Designing a minibinder against ribosomal protein bL17

How does a small protein hold on to a surface where nonpolar side chains lie among positive charges? Covering nonpolar groups releases water and generally helps association, but covering a charge is costly unless a partner replaces that water. A mostly helical site on the bacterial large ribosomal subunit protein bL17 poses this problem.

Target sequence: MRHLKTGRKLNRTASHRKALFRNLAASLLSHESIKTTNPKALELRRVADRLISLAKSNTPHAIRLAFAYLRDKAVVKKLFTDIGGRYAGVNGGYTRVLKIGPRKGDAAPMAIIELTQRKDQKEREQERKQQKEKKQKKAKQEKAV

Starting binder sequence: DEEEEKEEEKKKAIEEFFKKMFKELIKYLENIDDDGDDDDEFINVIDKFEEKYDEYYRKVISQ

Predicted structure:
């Protein structure tokens, strides 16, 4: 029986890291923008990209895999019913990381990691219109809507 | 060739079935209770959907 875990106390750091990123992923998907350290933001981006890719496939297998990682029905529900649909036409680039400099106290390098397609659809529509047109007939300074 | 048309029909049938099942799966997800008390029921339902996908795929592919 190789799944018995006797005498494996030396691996508690790996379990702590897994639980940490499970919680960070749930927080990111729930709040859609969170602040964390640079190293955590970079790793969380990989986790979030995988989860969002699962949500785009819209299969029972993908839901099972996402739940096995997240262990939270509410987050899985939001992931598959809401977030995944936002990225239906996009291949990659599901998150962005914005470096915000050192934290006071210990000077840890901090970042904001957020979904590129957030619930604030007005901000996303404006950015998408700029990308789609580049510079419509106007200068880049003002967009009427 | 007739063989190519038959393979295209299988592909379309699988796509239509998956599209139909996806609609039902999303409907289920939208109606689930966010409370964590029924995780076993959630998994059982997901497993039933997975079984339907697998059965249909095997049936079409084996033809």
């Amino acid at each position: 029986m190789r799944h018995l875990k006797t005498g494996r106390k030396l691996n508690r750091t790996a379990s702590h890291r897994k639980a940490l990123f499970r919680n960070l992923a749930a927080s990111l998907l729930s709040h859609e923008s969170i602040k964390t350290t640079n190293p955590k933001a970079l790793e969380l981006r990989r986790v979030a990209d995988r989860l969002i890719s699962l949500a785009k496939s819209n299969t029972p297998h993908a839901i099972r895999l996402a739940f096995a990682y997240l262990r939270d029905k509410a987050v899985v529900k939001k992931l598959f019913t809401d977030i995944g649909g936002r990225y239906a036409g996009v291949n990659g680039g599901y998150t962005r990381v914005l470096k915000i400099g050192p934290r006071k106290g210990d000077a840890a390098p901090m970042a904001i990691i957020e979904l590129t397609q957030r619930k604030d659809q007005k901000e996303r529509e404006q950015e998408r219109k700029q990308q789609k047109e580049k510079k419509q007939k106007k200068a880049k300074q003002e967009k009427a809507v | 060739d007739e063989e190519e048309e038959k393979e295209e029909e299988k592909k379309k049938a699988i796509e239509e079935f998956f599209k139909k099942m996806f609609k039902e799966l999303i409907k289920y997800l939208e109606n689930i209770d966010d409370d964590g008390d029924d995780d076993d029921e959630f998994i059982n339902v997901i497993d039933k959907f997975e079984e339907k996908y697998d059965e249909y795929y095997r049936k079409v592919i084996s033809q």

All structures and binding changes described here are predictions of a computational model rather than experimental observations.

The binder meets the site with two helices and their connecting loop. From its first helix, F22, L25 and L29 reach target N58, P60, I63 and T81. Its acidic loop lies by target K73, A74 and K77, and its second helix runs from target K73 and F67 to R64, H61 and P60. Each candidate is made from the best design so far and compared with it, and substitutions are carried forward only when the candidate improves on it.

The first candidate, L29A/E50D, is computed to be strongly unfavorable. Binder L29 had rested against target I63 and T81, while E50, in the second helix, had a hydrogen bond to target H61 and a salt bridge to R64. Shortening both side chains may put these partners out of reach, but the model finds no reliable bound arrangement, and neither substitution can be blamed alone.

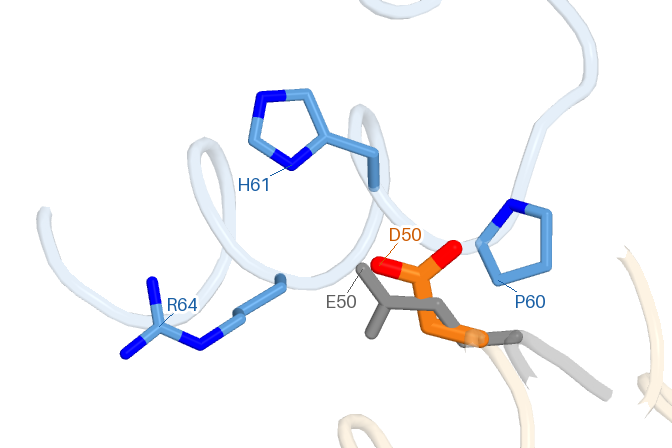
Binder E50D is shown with the old side chain in gray, the new one in orange, and target P60, H61 and R64 in blue. Each close-up shows one of several predicted models, with close polar atoms joined by dashes; the text goes by what most predictions agree on, which may be fewer bonds.

For D39L/I46A, both in the second helix, the predicted effect is strongly negative. Leucine cannot replace the salt bridge from binder D39 to target K73, and alanine offers little of the surface that I46 laid against target P60, I63 and R64. Either loss could matter, though the new complex is too uncertain to inspect.

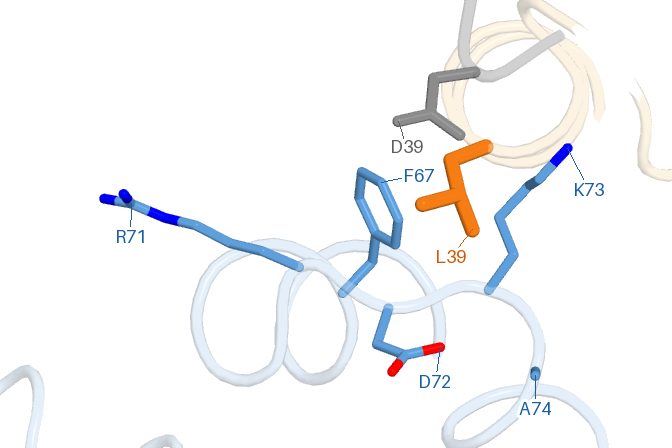
Binder D39L is overlaid on the earlier design's pose near target F67, K73 and A74.

Next comes F22I/I26V/F42L/F49L, which is computed to be highly unfavorable. Binder F22 had touched target N58, F42 had met target F67 and K73, and F49 had covered target P60, whereas I26 only grazed the site. No dependable placement emerges. Since every replacement is nonpolar but smaller, size and shape probably matter as well as hydrophobicity.

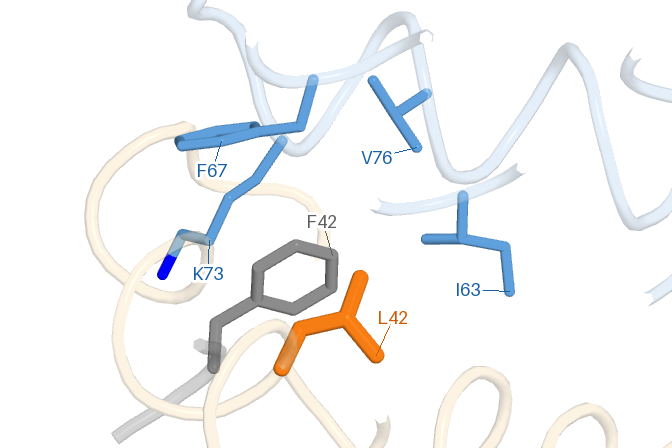
Binder F42L is superimposed on the earlier pose among target I63, F67, K73 and V76.

With D35W/Y53I, the predicted effect is negative. Binder D35, in the loop, had no consistent partner, while Y53 lay against target P60. Aromatic rings pack well on proline, so losing one may hurt, as may adding a bulky tryptophan to the loop. The binder's position is too uncertain to decide between these explanations.

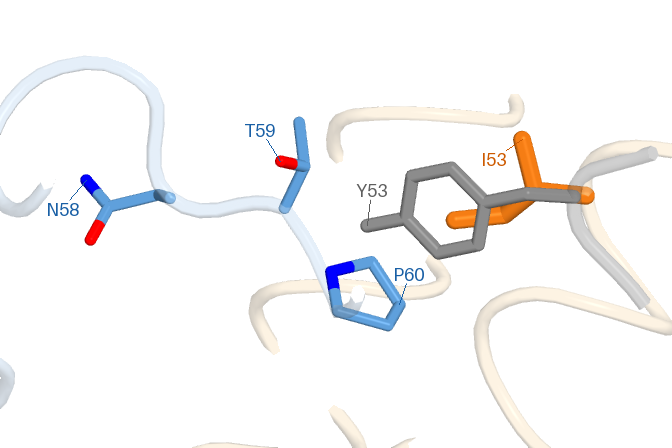
Binder Y53I is placed on the earlier pose beside target N58, T59 and P60.

The candidate D37V/F49Y is computed to be favorable. In the binder's loop, D37 had only brushed target K73, whereas V37 makes a backbone hydrogen bond to it. Valine's side chain cannot hydrogen bond, so it may act by reshaping the loop. Binder Y49 keeps a ring on target P60, and F22 gains contact with target I63, although some interactions go, including the salt bridge from binder D34 to target K77. Both substitutions are carried forward.

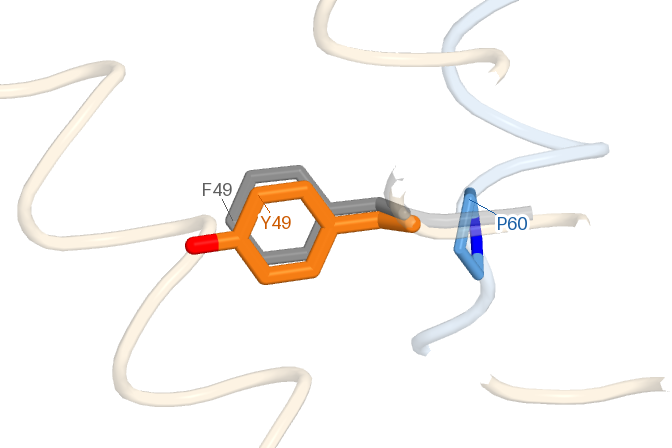
Binder F49Y appears beside target P60, with the old binder laid onto the new pose.

For D34P/D47R, the predicted effect is positive. Binder D34 touched only target A74, but P34 also meets K73 and K77, and proline may stiffen the loop. In the second helix, R47 packs against target R64, exchanging a salt bridge for neighboring like charges. That would ordinarily be a cost, but binder E50 now pairs with R64 and packs against it and target P60, perhaps compensating. This becomes the best design so far, with the credit belonging to the pair.

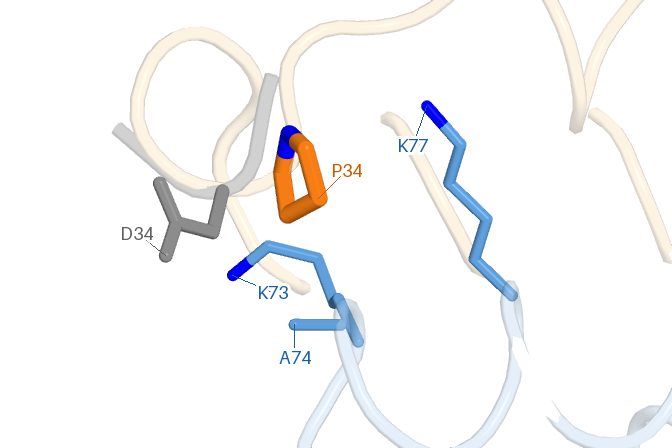
Binder D34P is shown with target K73, A74 and K77.

In the first helix, L29I/E30K is computed to be neutral. Binder I29 keeps the contact with target T81 and adds I63 and K77, without evident benefit. K30, like the glutamate it replaces, touches target T81 and makes a backbone hydrogen bond to K77. A bond that needs no particular side chain may explain why reversing the charge is tolerated. Neither substitution is kept.

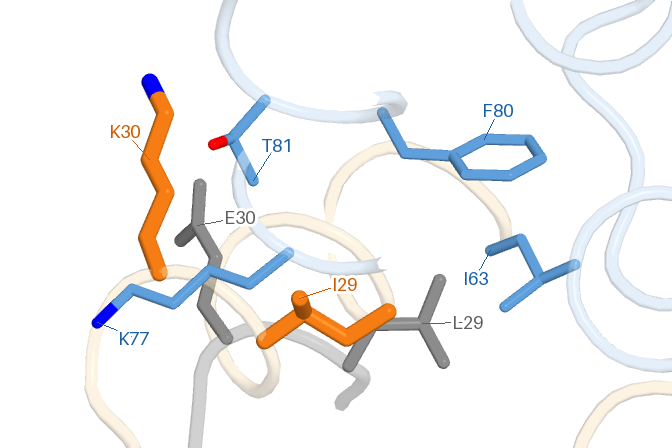
Binder L29I and E30K are drawn with target I63, K77, F80 and T81.

F22Y/Y53W leaves predicted binding about the same. Binder Y22 still meets target N58 and T59 but leaves I63, while the larger W53 reaches target T59 as well as P60. Binder I43 shifts from target F67 to R64, and I46 loses target P60. Gains and losses may simply cancel, and the candidate is set aside.

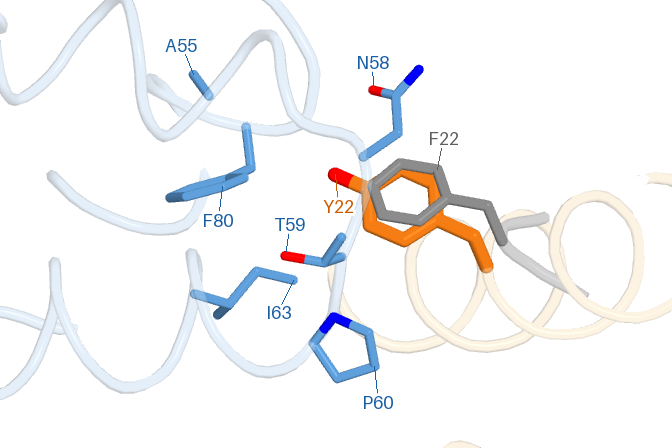
Binder F22Y is seen near target N58, T59, P60 and I63.

The predicted effect of F22L/L29V/E30M/I43M is strongly negative. Binder L22 only skims the region where phenylalanine packed against target N58, T59 and I63, and V29 touches target K77 instead of T81. Binder I26 also loses target F80, and P34 loses target K77. Both methionines preserve their predecessors' contacts, so the smaller side chains at 22 and 29 are the likelier cause.

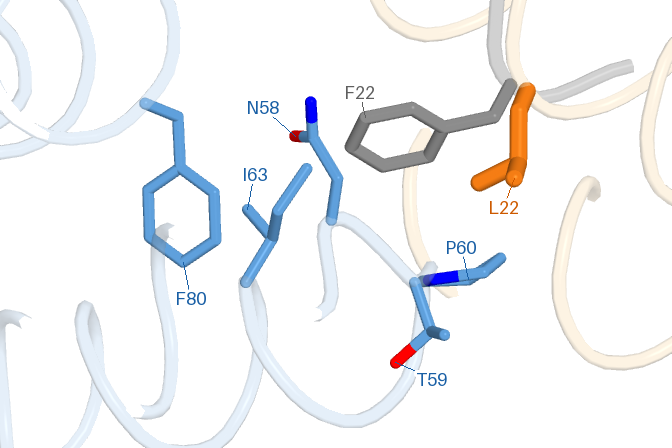
Binder F22L is shown among target N58, T59, P60 and I63.

F22Y/I32M/D38S/D40R is computed to be favorable. In the binder's loop, M32 keeps the backbone hydrogen bond to target K77 and adds packing against it, which suits a flexible nonpolar side chain beside lysine's hydrocarbon stem. Binder Y22 again gives up target I63, S38 remains marginal at target K73, and R40 has no steady partner. Methionine is a plausible contributor, as is reduced repulsion among the binder's acidic residues, but neither effect is isolated. All four substitutions enter the best design so far.

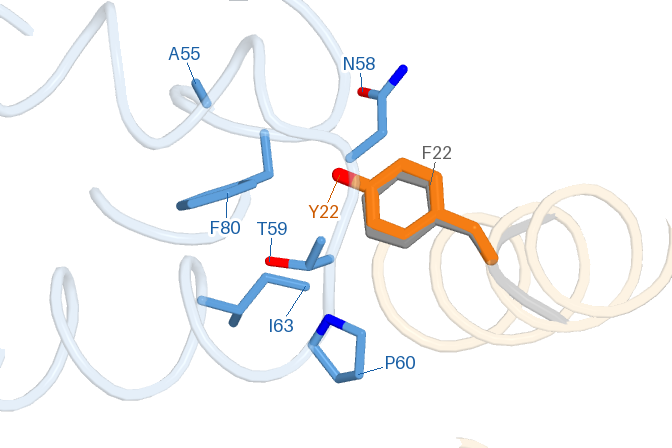
Binder F22Y is drawn near target N58, T59 and I63, with the old binder overlaid on the new pose.

For L25M/E30S/D35Q/F42A, the predicted effect is sharply negative. Binder L25 had covered target P60 and I63, and F42 had packed against target F67 and K73. Removing that ring could leave a gap, in keeping with the earlier candidate containing F42L. Both candidates carry other substitutions, however, and neither gives a trustworthy complex.

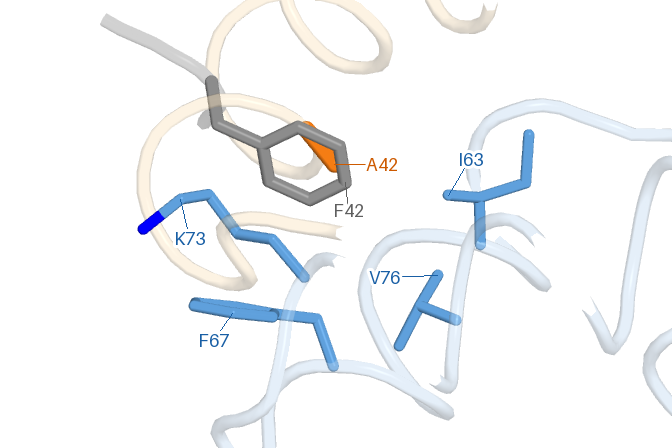
Binder F42A is laid onto the earlier pose with target I63, F67, K73 and V76.

M32D/E50D is computed to be very unfavorable. Binder D32 retains the backbone hydrogen bond to target K77 but loses methionine's packing. D50 keeps the salt bridge to target R64 but, being one methylene shorter than glutamate, apparently cannot hydrogen bond to H61. Negative charge alone therefore seems insufficient, even on this basic surface.

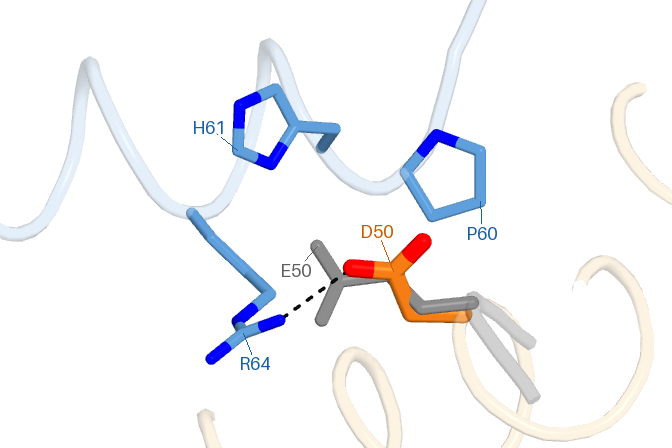
Binder E50D appears with target P60, H61 and R64.

With E30K/I46V, the predicted effect is neutral. Binder K30 preserves the contacts with target K77 and T81, and V46 still reaches target P60, I63 and R64. Valine keeps isoleucine's branched shape, which seems sufficient here. The best design so far is unchanged.

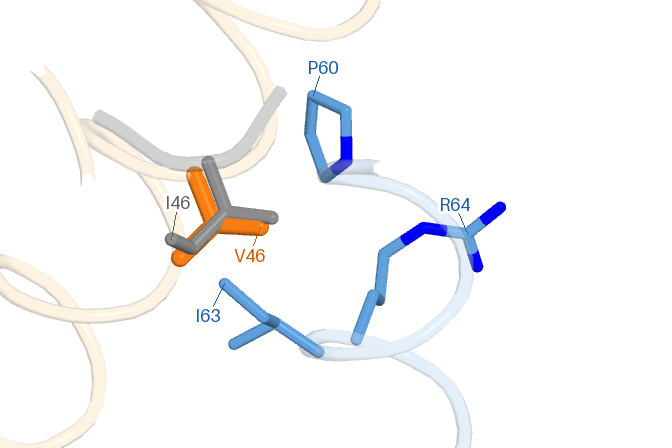
Binder I46V is shown against target P60, I63 and R64.

The combination M32A/D33L/S38K/E50L is computed to be strongly unfavorable. Leucine cannot reproduce the polar bonds from binder E50 to target H61 and R64, and alanine removes most of the side chain that met target K77. Binder positions 33 and 38 had little or no contact, though K38 could bring a like charge near target K73. These are inferences from the old structure, since the new one is unreliable.

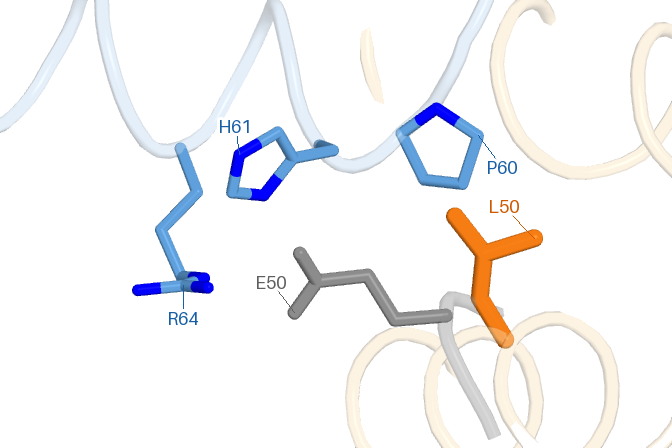
Binder E50L is superimposed on the earlier pose by target P60, H61 and R64.

K12R/I43L/I46V/Y53F makes essentially no difference to predicted binding and is not adopted. Binder position 12 has no steady contact either way, L43 stays on target F67, and V46 keeps its neighbors. Binder F53 covers target P60 as tyrosine did, suggesting that the hydroxyl is dispensable.

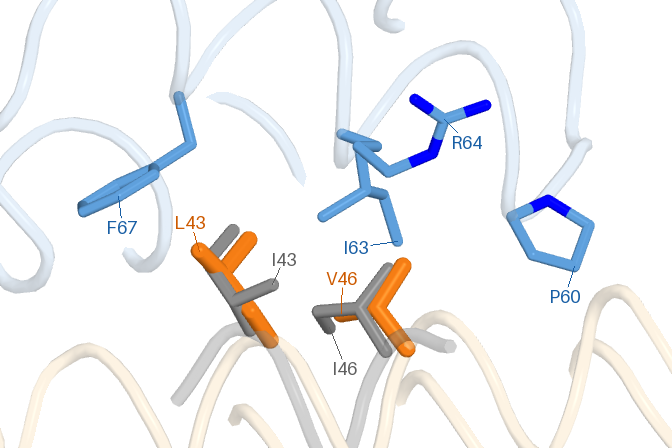
Binder I46V and I43L are drawn with target P60, I63, R64 and F67.

E15R/I46V is computed to be neutral and is also left behind. Binder position 15, in the first helix, has no regular target partner with either charge, and V46 again meets target P60, I63 and R64. This is the clearest indication that valine can stand in for isoleucine there.

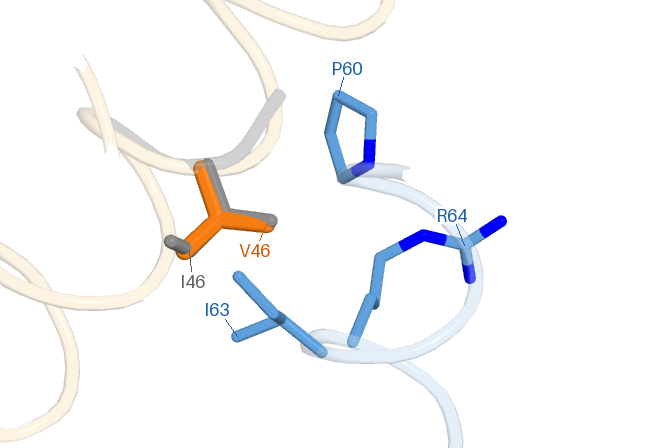
Binder I46V is seen beside target P60, I63 and R64.

For L25D/I26R, the predicted effect is strongly negative. Binder D25 scarcely reaches target P60 and I63, which leucine had covered, and R26 leaves target F80 to hydrogen bond with the backbone of T81. Other contacts rearrange, with binder M21 gaining target P60 and Y53 losing it. Placing charges against this nonpolar patch probably costs more than the new contacts return.

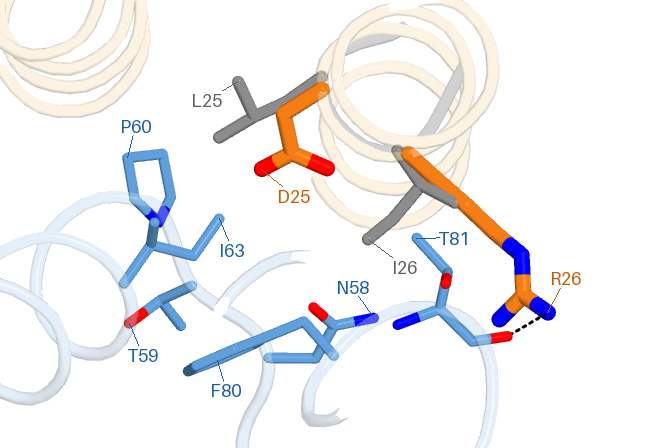
Binder L25D and I26R are shown with target P60, I63, F80 and T81.

L29F/Y53H is computed to be highly unfavorable. Binder F29 trades target T81 for I63 and a backbone hydrogen bond to K77, while the smaller, more polar H53 no longer stays on target P60. The lost cover on proline, the added bulk at position 29, or both may be responsible.

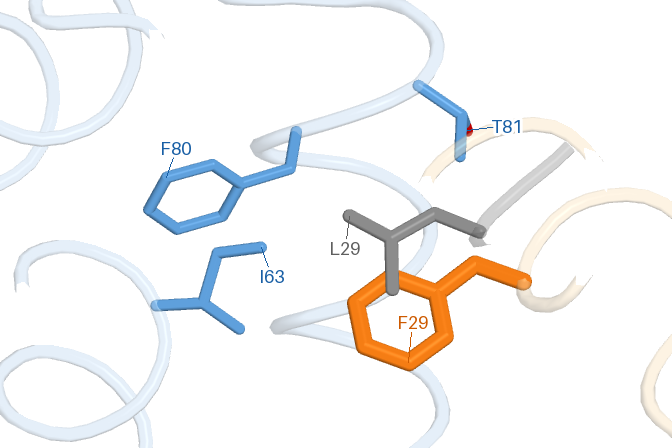
Binder L29F appears among target I63, F80 and T81.

The best design overall carries F22Y/I32M/D34P/D37V/D38S/D40R/D47R/F49Y. Its predicted binding is far better than that of the starting design, and its interface is modelled with confidence.

Final binder sequence: DEEEEKEEEKKKAIEEFFKKMYKELIKYLENMDPDGVSDREFINVIRKYEEKYDEYYRKVISQ

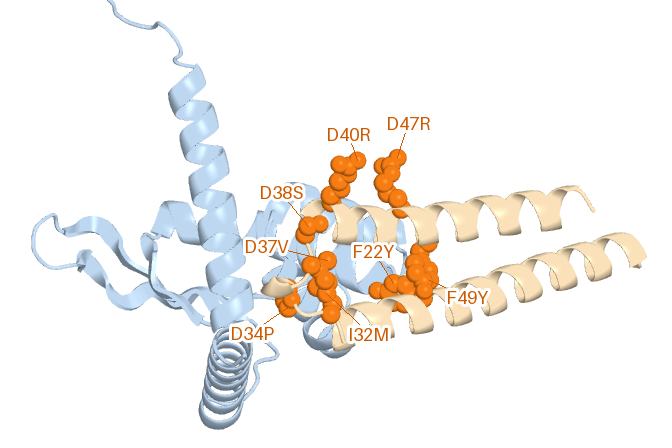
The whole final complex shows the target in pale blue and the binder in pale orange, with side chains that differ from the start as orange spheres.

The predictions favor a binder with a closely fitted nonpolar face. On the first helix, this means an aromatic residue at 22 beside target N58 and T59, and leucine or isoleucine side chains as in L25, I26 and L29 over target P60, I63, F80 and T81. On the second, it means F42 against target F67 and K73, branched aliphatic residues at 43 and 46, and aromatic rings such as tyrosine or phenylalanine at 49 and 53 around target P60.

Around that face, the predictions favor glutamate at binder position 50, long enough to bond with both target H61 and R64, and they retain binder D39 opposite target K73. They prefer a less acidic loop, in which M32, P34 and V37 engage target K73, A74 and K77 through packing and backbone hydrogen bonds. The changes to avoid, all judged in combination with others, are shrinking the binder's aromatic side chains, cutting 29 or 46 down to alanine, placing charges at 25, 26 or 32, and shortening or removing the acid at 50. Although this site is positively charged, fit and reach appear to count for more than the amount of negative charge a binder brings.